# Antibody variants against a DNA damage-inducible protein

The target was a DNA damage-inducible protein from Enterobacteriaceae.

Target sequence: MRINITLDKEQKIGQQIVDAFQNELTRKVRCAFPTTRVTVKKGSVTGVELLGFDKESDREALDGILQEVWEDEGWR

Starting antibody Fv, numbered sequentially along each chain: VH: EVQLVESGGGLVQPGGSLRLSCAASGFKIFIYAMHWVRQAPGKGLEWVASIFPMFDVISYADSVKGRFTISADTSKNTAYLQMNSLRAEDTAVYYCARGLEDSDNSLITNPNSPMAYWGQGTLVTVSS VL: DIQMTQSPSSLSASVGDRVTITCRASQSISSYLAWYQQKPGKAPKLLIYSASTLQSGVPSRFSGSRSGTDFTLTISSLQPEDFATYYCQQYYDTPFTFGQGTKVEIK

All structures and binding changes here were computed by a model that judges predicted interfaces, and none was measured.

## 1. Arginine in place of heavy Lys28

Heavy Lys28, in CDR-H1, rested against Asp63 and Gly64 on a target helix. With arginine there, the variant ranked about the same, so the starting design remained the current lead. Arginine kept those contacts and added a hydrogen bond to target Gln67. Both side chains are long and positive, which may explain why the exchange mattered little.

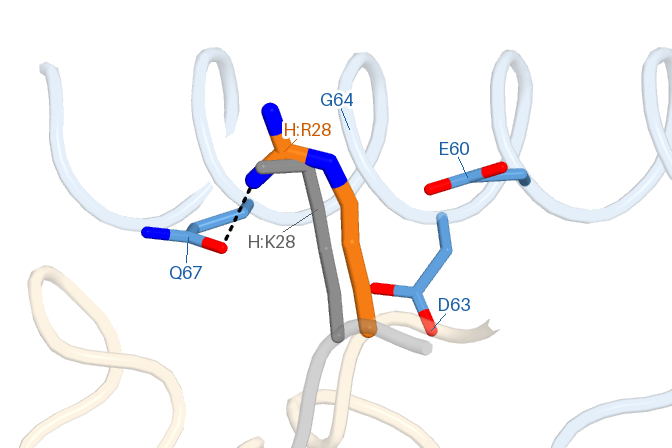
Arginine (orange) in place of heavy Lys28 (gray), with target Glu60, Asp63, Gly64 and Gln67 (blue). The close-ups each come from a single predicted structure, whose polar contacts are dashed; a bond that most other predictions lack is treated as absent in the text.

## 2. Glutamate in place of heavy Pro111

Heavy Pro111, in CDR-H3, only grazed target Thr46. The glutamate variant was more likely to bind, by the model, and became the current lead.

Glu111 lay against target Val45 and Thr46 and hydrogen-bonded to Thr46 through both backbone and side chain. Proline has no backbone NH to donate, so removing it probably let the two backbones pair, a gain that apparently outweighed the like charge of nearby target Asp8. Elsewhere, heavy Phe52 and Phe55 gained contacts, while backbone hydrogen bonds from heavy Met54 and Phe55 were lost.

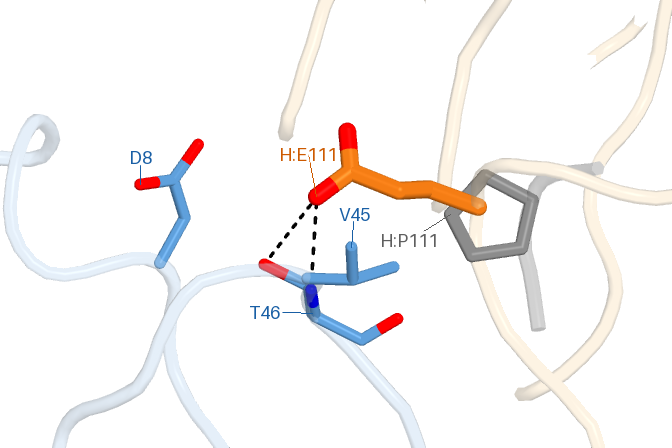
Glutamate in place of heavy Pro111, with target Asp8, Val45 and Thr46.

## 3. Aspartate in place of heavy Lys28

In the current lead, heavy Lys28 touched target Asp63. Aspartate at this position ranked worse and was dropped. It set one negative charge beside another, and heavy Ile31 also lost contact with target Asp63. Repulsion, together with the loss of the long positive side chain, was the likely cause.

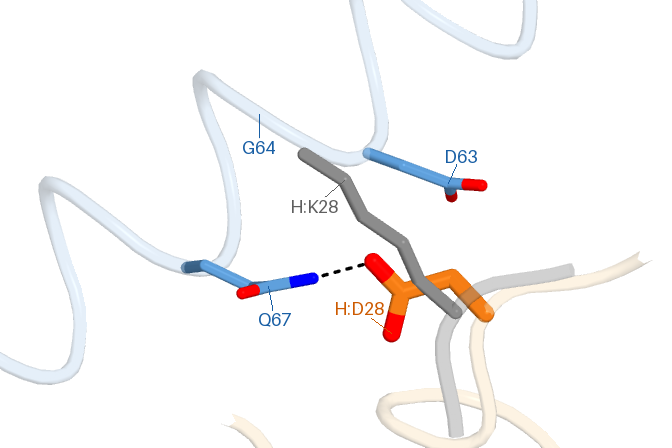
Aspartate in place of heavy Lys28, with target Asp63, Gly64 and Gln67.

## 4. Aspartate in place of heavy Glu111

This substitution shortened the side chain that reached target Val45 and Thr46. By the model, the variant was less likely to bind, and glutamate stayed. Asp111 preserved the backbone pairing and contact with target Thr46 but lost the side-chain hydrogen bonds and the contact with Val45. It still sat near target Asp8, so it may have paid for the like charge without glutamate's compensating contacts.

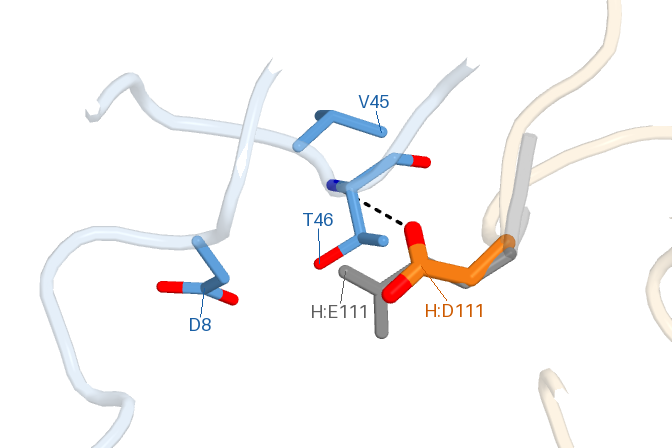
Aspartate in place of heavy Glu111, with target Asp8, Val45 and Thr46.

## 5. Glycine in place of heavy Lys28

Glycine removed the side chain that lay against target Asp63. The variant ranked worse and was set aside. Gly28 hardly reached that aspartate, and heavy Ile31 again lost its contact with it. Because glycine brings no negative charge, the result suggested that avoiding repulsion was not enough, and that lysine's reach or positive charge was useful in itself.

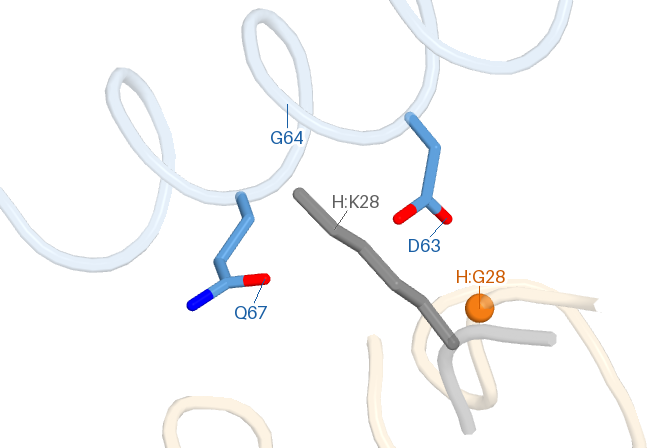
Glycine in place of heavy Lys28, with target Asp63, Gly64 and Gln67.

## 6. Arginine in place of heavy Lys28, with Glu111 present

Arginine was tried again, now in a design whose heavy Lys28 contacted target Asp63 but no longer Gly64. The variant ranked better and took over as the current lead.

Arg28 covered both target residues, and heavy Ile108 gained contact with target Leu51. Arginine may have helped by restoring a contact that lysine still made in the starting design. That would explain why the same substitution had made no difference in variant 1.

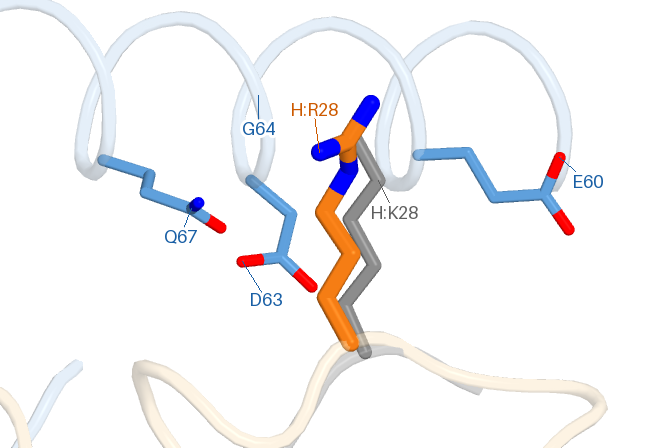
Arginine in place of heavy Lys28, with target Glu60, Asp63, Gly64 and Gln67.

## 7. Proline in place of heavy Ile31 and histidine in place of heavy Asn105

Heavy Ile31, in CDR-H1, touched target Val48 and Asp63. Heavy Asn105, in CDR-H3, paired its backbone with target Gly52 and Phe53 and leaned on Asp54. The double variant was far less likely to bind, by the model, and neither substitution was kept.

Pro31 contacted only target Asp63, and His105 retained only the backbone bond to Gly52. Hydrophobic contacts also shifted in CDR-H2, where heavy Met54 left target Ile5 for Val48. Proline may have distorted its loop, or histidine may have fitted the target loop poorly, but their effects could not be separated.

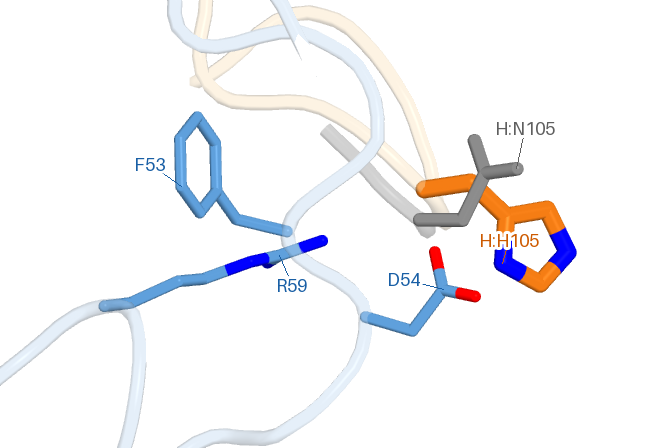
Histidine in place of heavy Asn105, with target Phe53, Asp54 and Arg59.

## 8. Isoleucine in place of heavy Val57

Heavy Val57, in CDR-H2, sat against target Gln11 and Thr46. Isoleucine, larger by one carbon, ranked worse, so valine was retained. Ile57 touched the same residues, and heavy Asp104 even gained a backbone hydrogen bond to target Arg59. The contacts did not explain the decline.

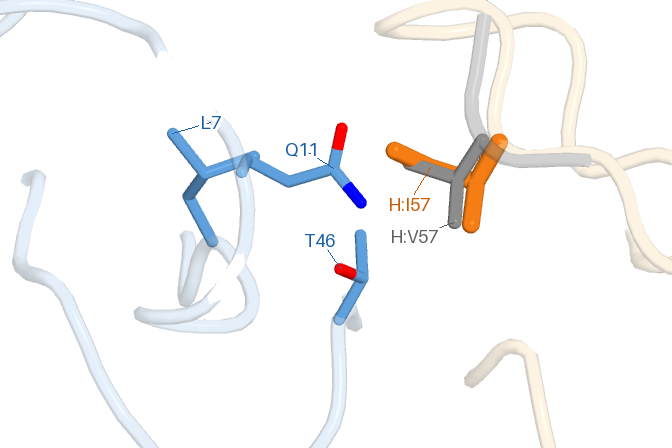
Isoleucine in place of heavy Val57, with target Leu7, Gln11 and Thr46.

## 9. Glutamate in place of heavy Asp104

Heavy Asp104, in CDR-H3, made only a glancing contact with target Arg59. Lengthening it left the variant about as likely to bind, by the model, and the current lead stood. Glu104 found no lasting partner on the target, so this side chain probably contributed little in either form.

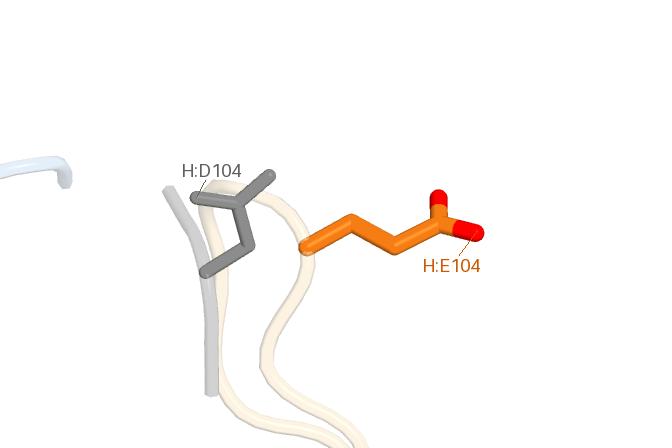
Glutamate in place of heavy Asp104, with no target residue close enough to draw.

## 10. Tyrosine in place of heavy Leu107

Heavy Leu107, in CDR-H3, paired its backbone with the target strand at Leu50 and nestled against Leu50 and Arg59. The tyrosine variant ranked about level with the current lead and was not adopted.

Tyr107 kept all these interactions. Around it, gains and losses may have cancelled: heavy Ser106 formed a hydrogen bond to target Glu49, for example, while heavy Ile108 lost target Leu51. The ring seemed tolerated in this setting but offered no clear advantage.

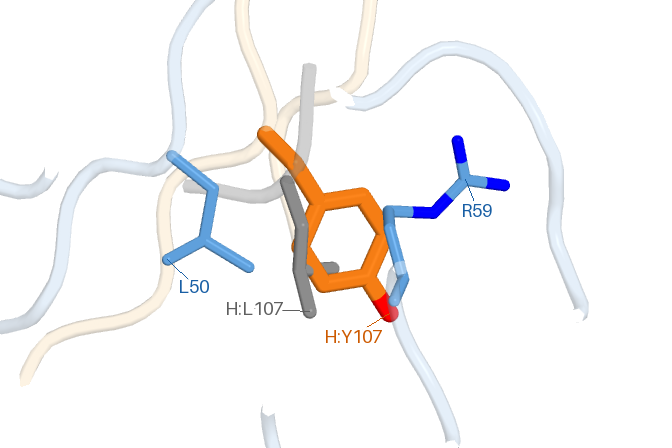
Tyrosine in place of heavy Leu107, with target Leu50 and Arg59.

## 11. Threonine in place of heavy Glu111

Heavy Glu111 touched target Val45 and hydrogen-bonded to Thr46, close to Asp8. Threonine left the ranking essentially unchanged, and glutamate was kept. Like aspartate, Thr111 held only the backbone pairing and contact with target Thr46, but it carried no charge. Relief from repulsion by target Asp8 plausibly offset the lost bonds.

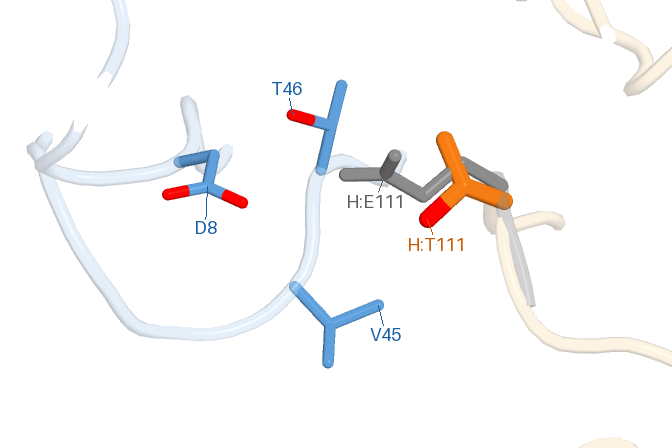
Threonine in place of heavy Glu111, with target Asp8, Val45 and Thr46.

## 12. Phenylalanine in place of heavy Glu111

An aromatic ring next replaced the acid that bonded to target Thr46. By the model, this variant was neither more nor less likely to bind, so the current lead was unchanged.

Phe111 made only the backbone bond to target Thr46, and heavy Asn110 lost contact with target Val45. Glutamate, threonine and phenylalanine had ranked alike, which pointed to their shared backbone bond as the main advantage over proline. Aspartate had that bond too, but seemingly with an uncompensated charge.

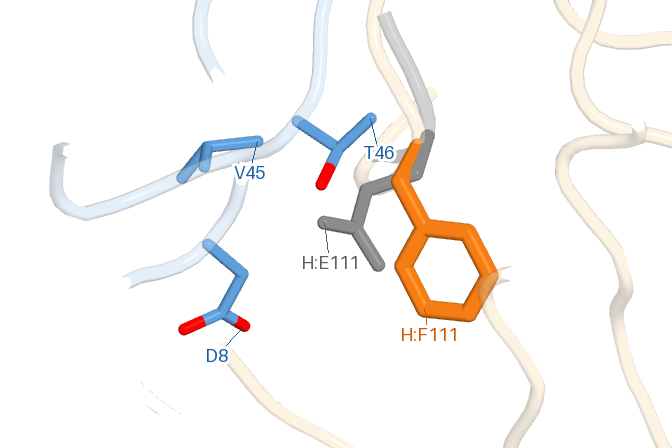
Phenylalanine in place of heavy Glu111, with target Asp8, Val45 and Thr46.

## 13. Valine in place of heavy Ala33 and histidine in place of heavy Leu100

Neither heavy Ala33, in CDR-H1, nor heavy Leu100, in CDR-H3, was in consistent contact with the target. Together the substitutions ranked better, and both were carried into the current lead.

The new residues also stayed clear of the target. However, heavy Arg28 gained a salt bridge to target Asp63, a hydrogen bond to Gln67 and contact with Glu60, while heavy Phe52 and Phe55 gave up some contacts. The benefit was probably indirect, through the positioning of the loops, and could not be assigned to either substitution alone.

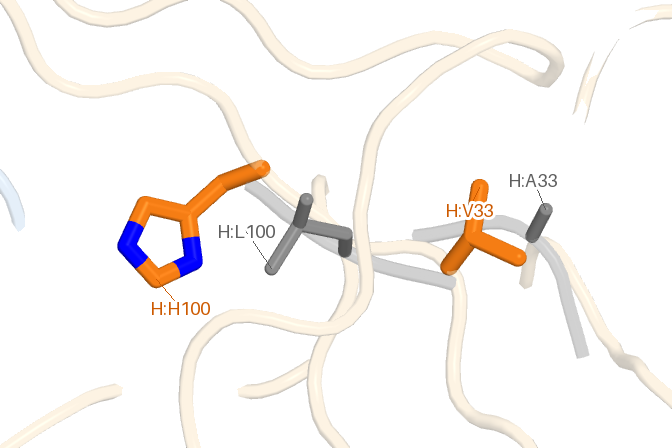
Valine in place of heavy Ala33 and histidine in place of heavy Leu100, with no target residue close enough to draw.

## 14. Tyrosine in place of heavy Asn110

Heavy Asn110, in CDR-H3, touched only target Val45. Tyrosine made the variant more likely to bind, by the model, and it became the current lead.

Tyr110 stretched across target Val45, Thr46, Gly47 and Glu49 and hydrogen-bonded to Glu49. A broad ring with a polar tip appeared to suit this patch, covering surface that asparagine could not reach. Heavy Asn105 and Ser106 also gained hydrogen bonds to the target backbone at Phe53 and Gly52, respectively, although heavy Ile31 lost target Val48.

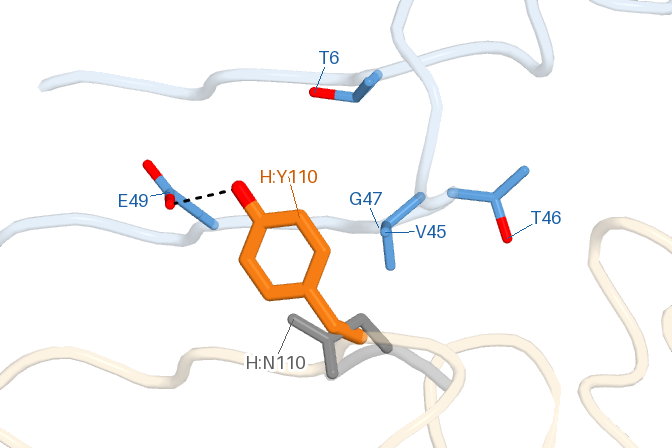
Tyrosine in place of heavy Asn110, with target Thr6, Val45, Thr46, Gly47 and Glu49.

## 15. Tyrosine in place of heavy Leu107, with Val33, His100 and Tyr110 present

Heavy Leu107 still paired with target Leu50 and lay against Leu50 and Arg59. This time tyrosine ranked far worse, and leucine stayed.

Tyr107 kept the local contacts and added a hydrogen bond to target Arg59. In CDR-H1, though, heavy Arg28 traded its salt bridge to target Asp63 for a backbone hydrogen bond and lost Glu60, while heavy Phe30 lost its backbone bond to Asp63. The larger ring may have shifted the antibody enough to disrupt interactions, including the salt bridge, that had formed since variant 10.

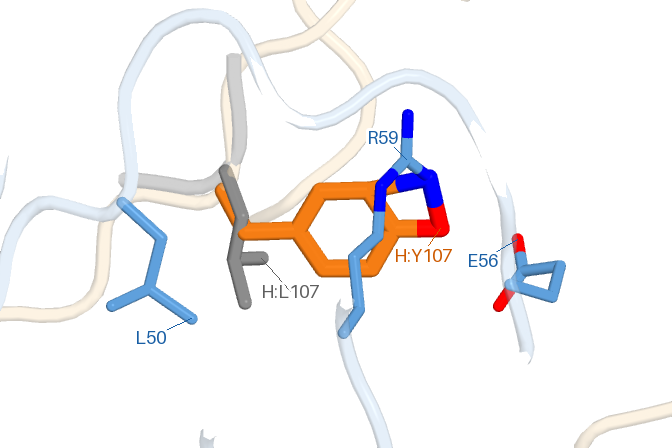
Tyrosine in place of heavy Leu107, with target Leu50, Glu56 and Arg59.

## The final design

Variant 14 was the best overall, carrying heavy Arg28, Val33, His100, Tyr110 and Glu111. It ranked far better than the starting design, and its interface was predicted with confidence.

Final sequence: VH: EVQLVESGGGLVQPGGSLRLSCAASGFRIFIYVMHWVRQAPGKGLEWVASIFPMFDVISYADSVKGRFTISADTSKNTAYLQMNSLRAEDTAVYYCARGHEDSDNSLITYENSPMAYWGQGTLVTVSS VL: DIQMTQSPSSLSASVGDRVTITCRASQSISSYLAWYQQKPGKAPKLLIYSASTLQSGVPSRFSGSRSGTDFTLTISSLQPEDFATYYCQQYYDTPFTFGQGTKVEIK

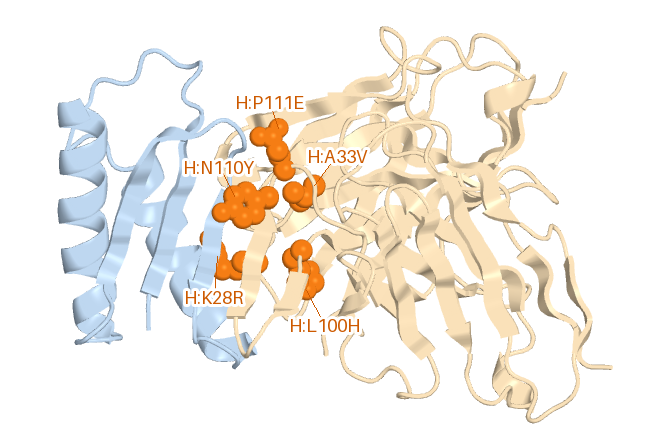
The final complex, with the target in pale blue, the antibody in pale orange and side chains that differ from the start as orange spheres.

## What the predictions favored

The heavy chain carried the modelled interface, with no contacts from the light chain. In CDR-H3, heavy Asn105, Leu107, Thr109 and Glu111 paired backbone to backbone with the target between Thr46 and Phe53. The predictions favored keeping this pairing, with tyrosine at heavy 110 reaching target Glu49 and leucine at heavy 107. Glutamate, threonine and phenylalanine served similarly at heavy 111.

On the target helix around Asp63, the predictions favored a long positive side chain at heavy 28, preferably arginine, supported by Val33 and His100 as a pair. Hydrophobic heavy Phe30, Ile31, Met54 and Phe55 together covered target Ile5, Leu7, Val48, Leu66 and Trp70, while heavy Arg98 and Asp102 formed salt bridges with target Glu56 and Arg59. None of these hydrophobic or bridging residues was varied alone, so their importance was inferred from contacts.

The predictions argued against aspartate or glycine at heavy 28, proline or aspartate at heavy 111, isoleucine at heavy 57, and heavy Pro31 combined with His105. Tyrosine at heavy 107 was also to be avoided in the final setting, even though it added a hydrogen bond and had been tolerated earlier.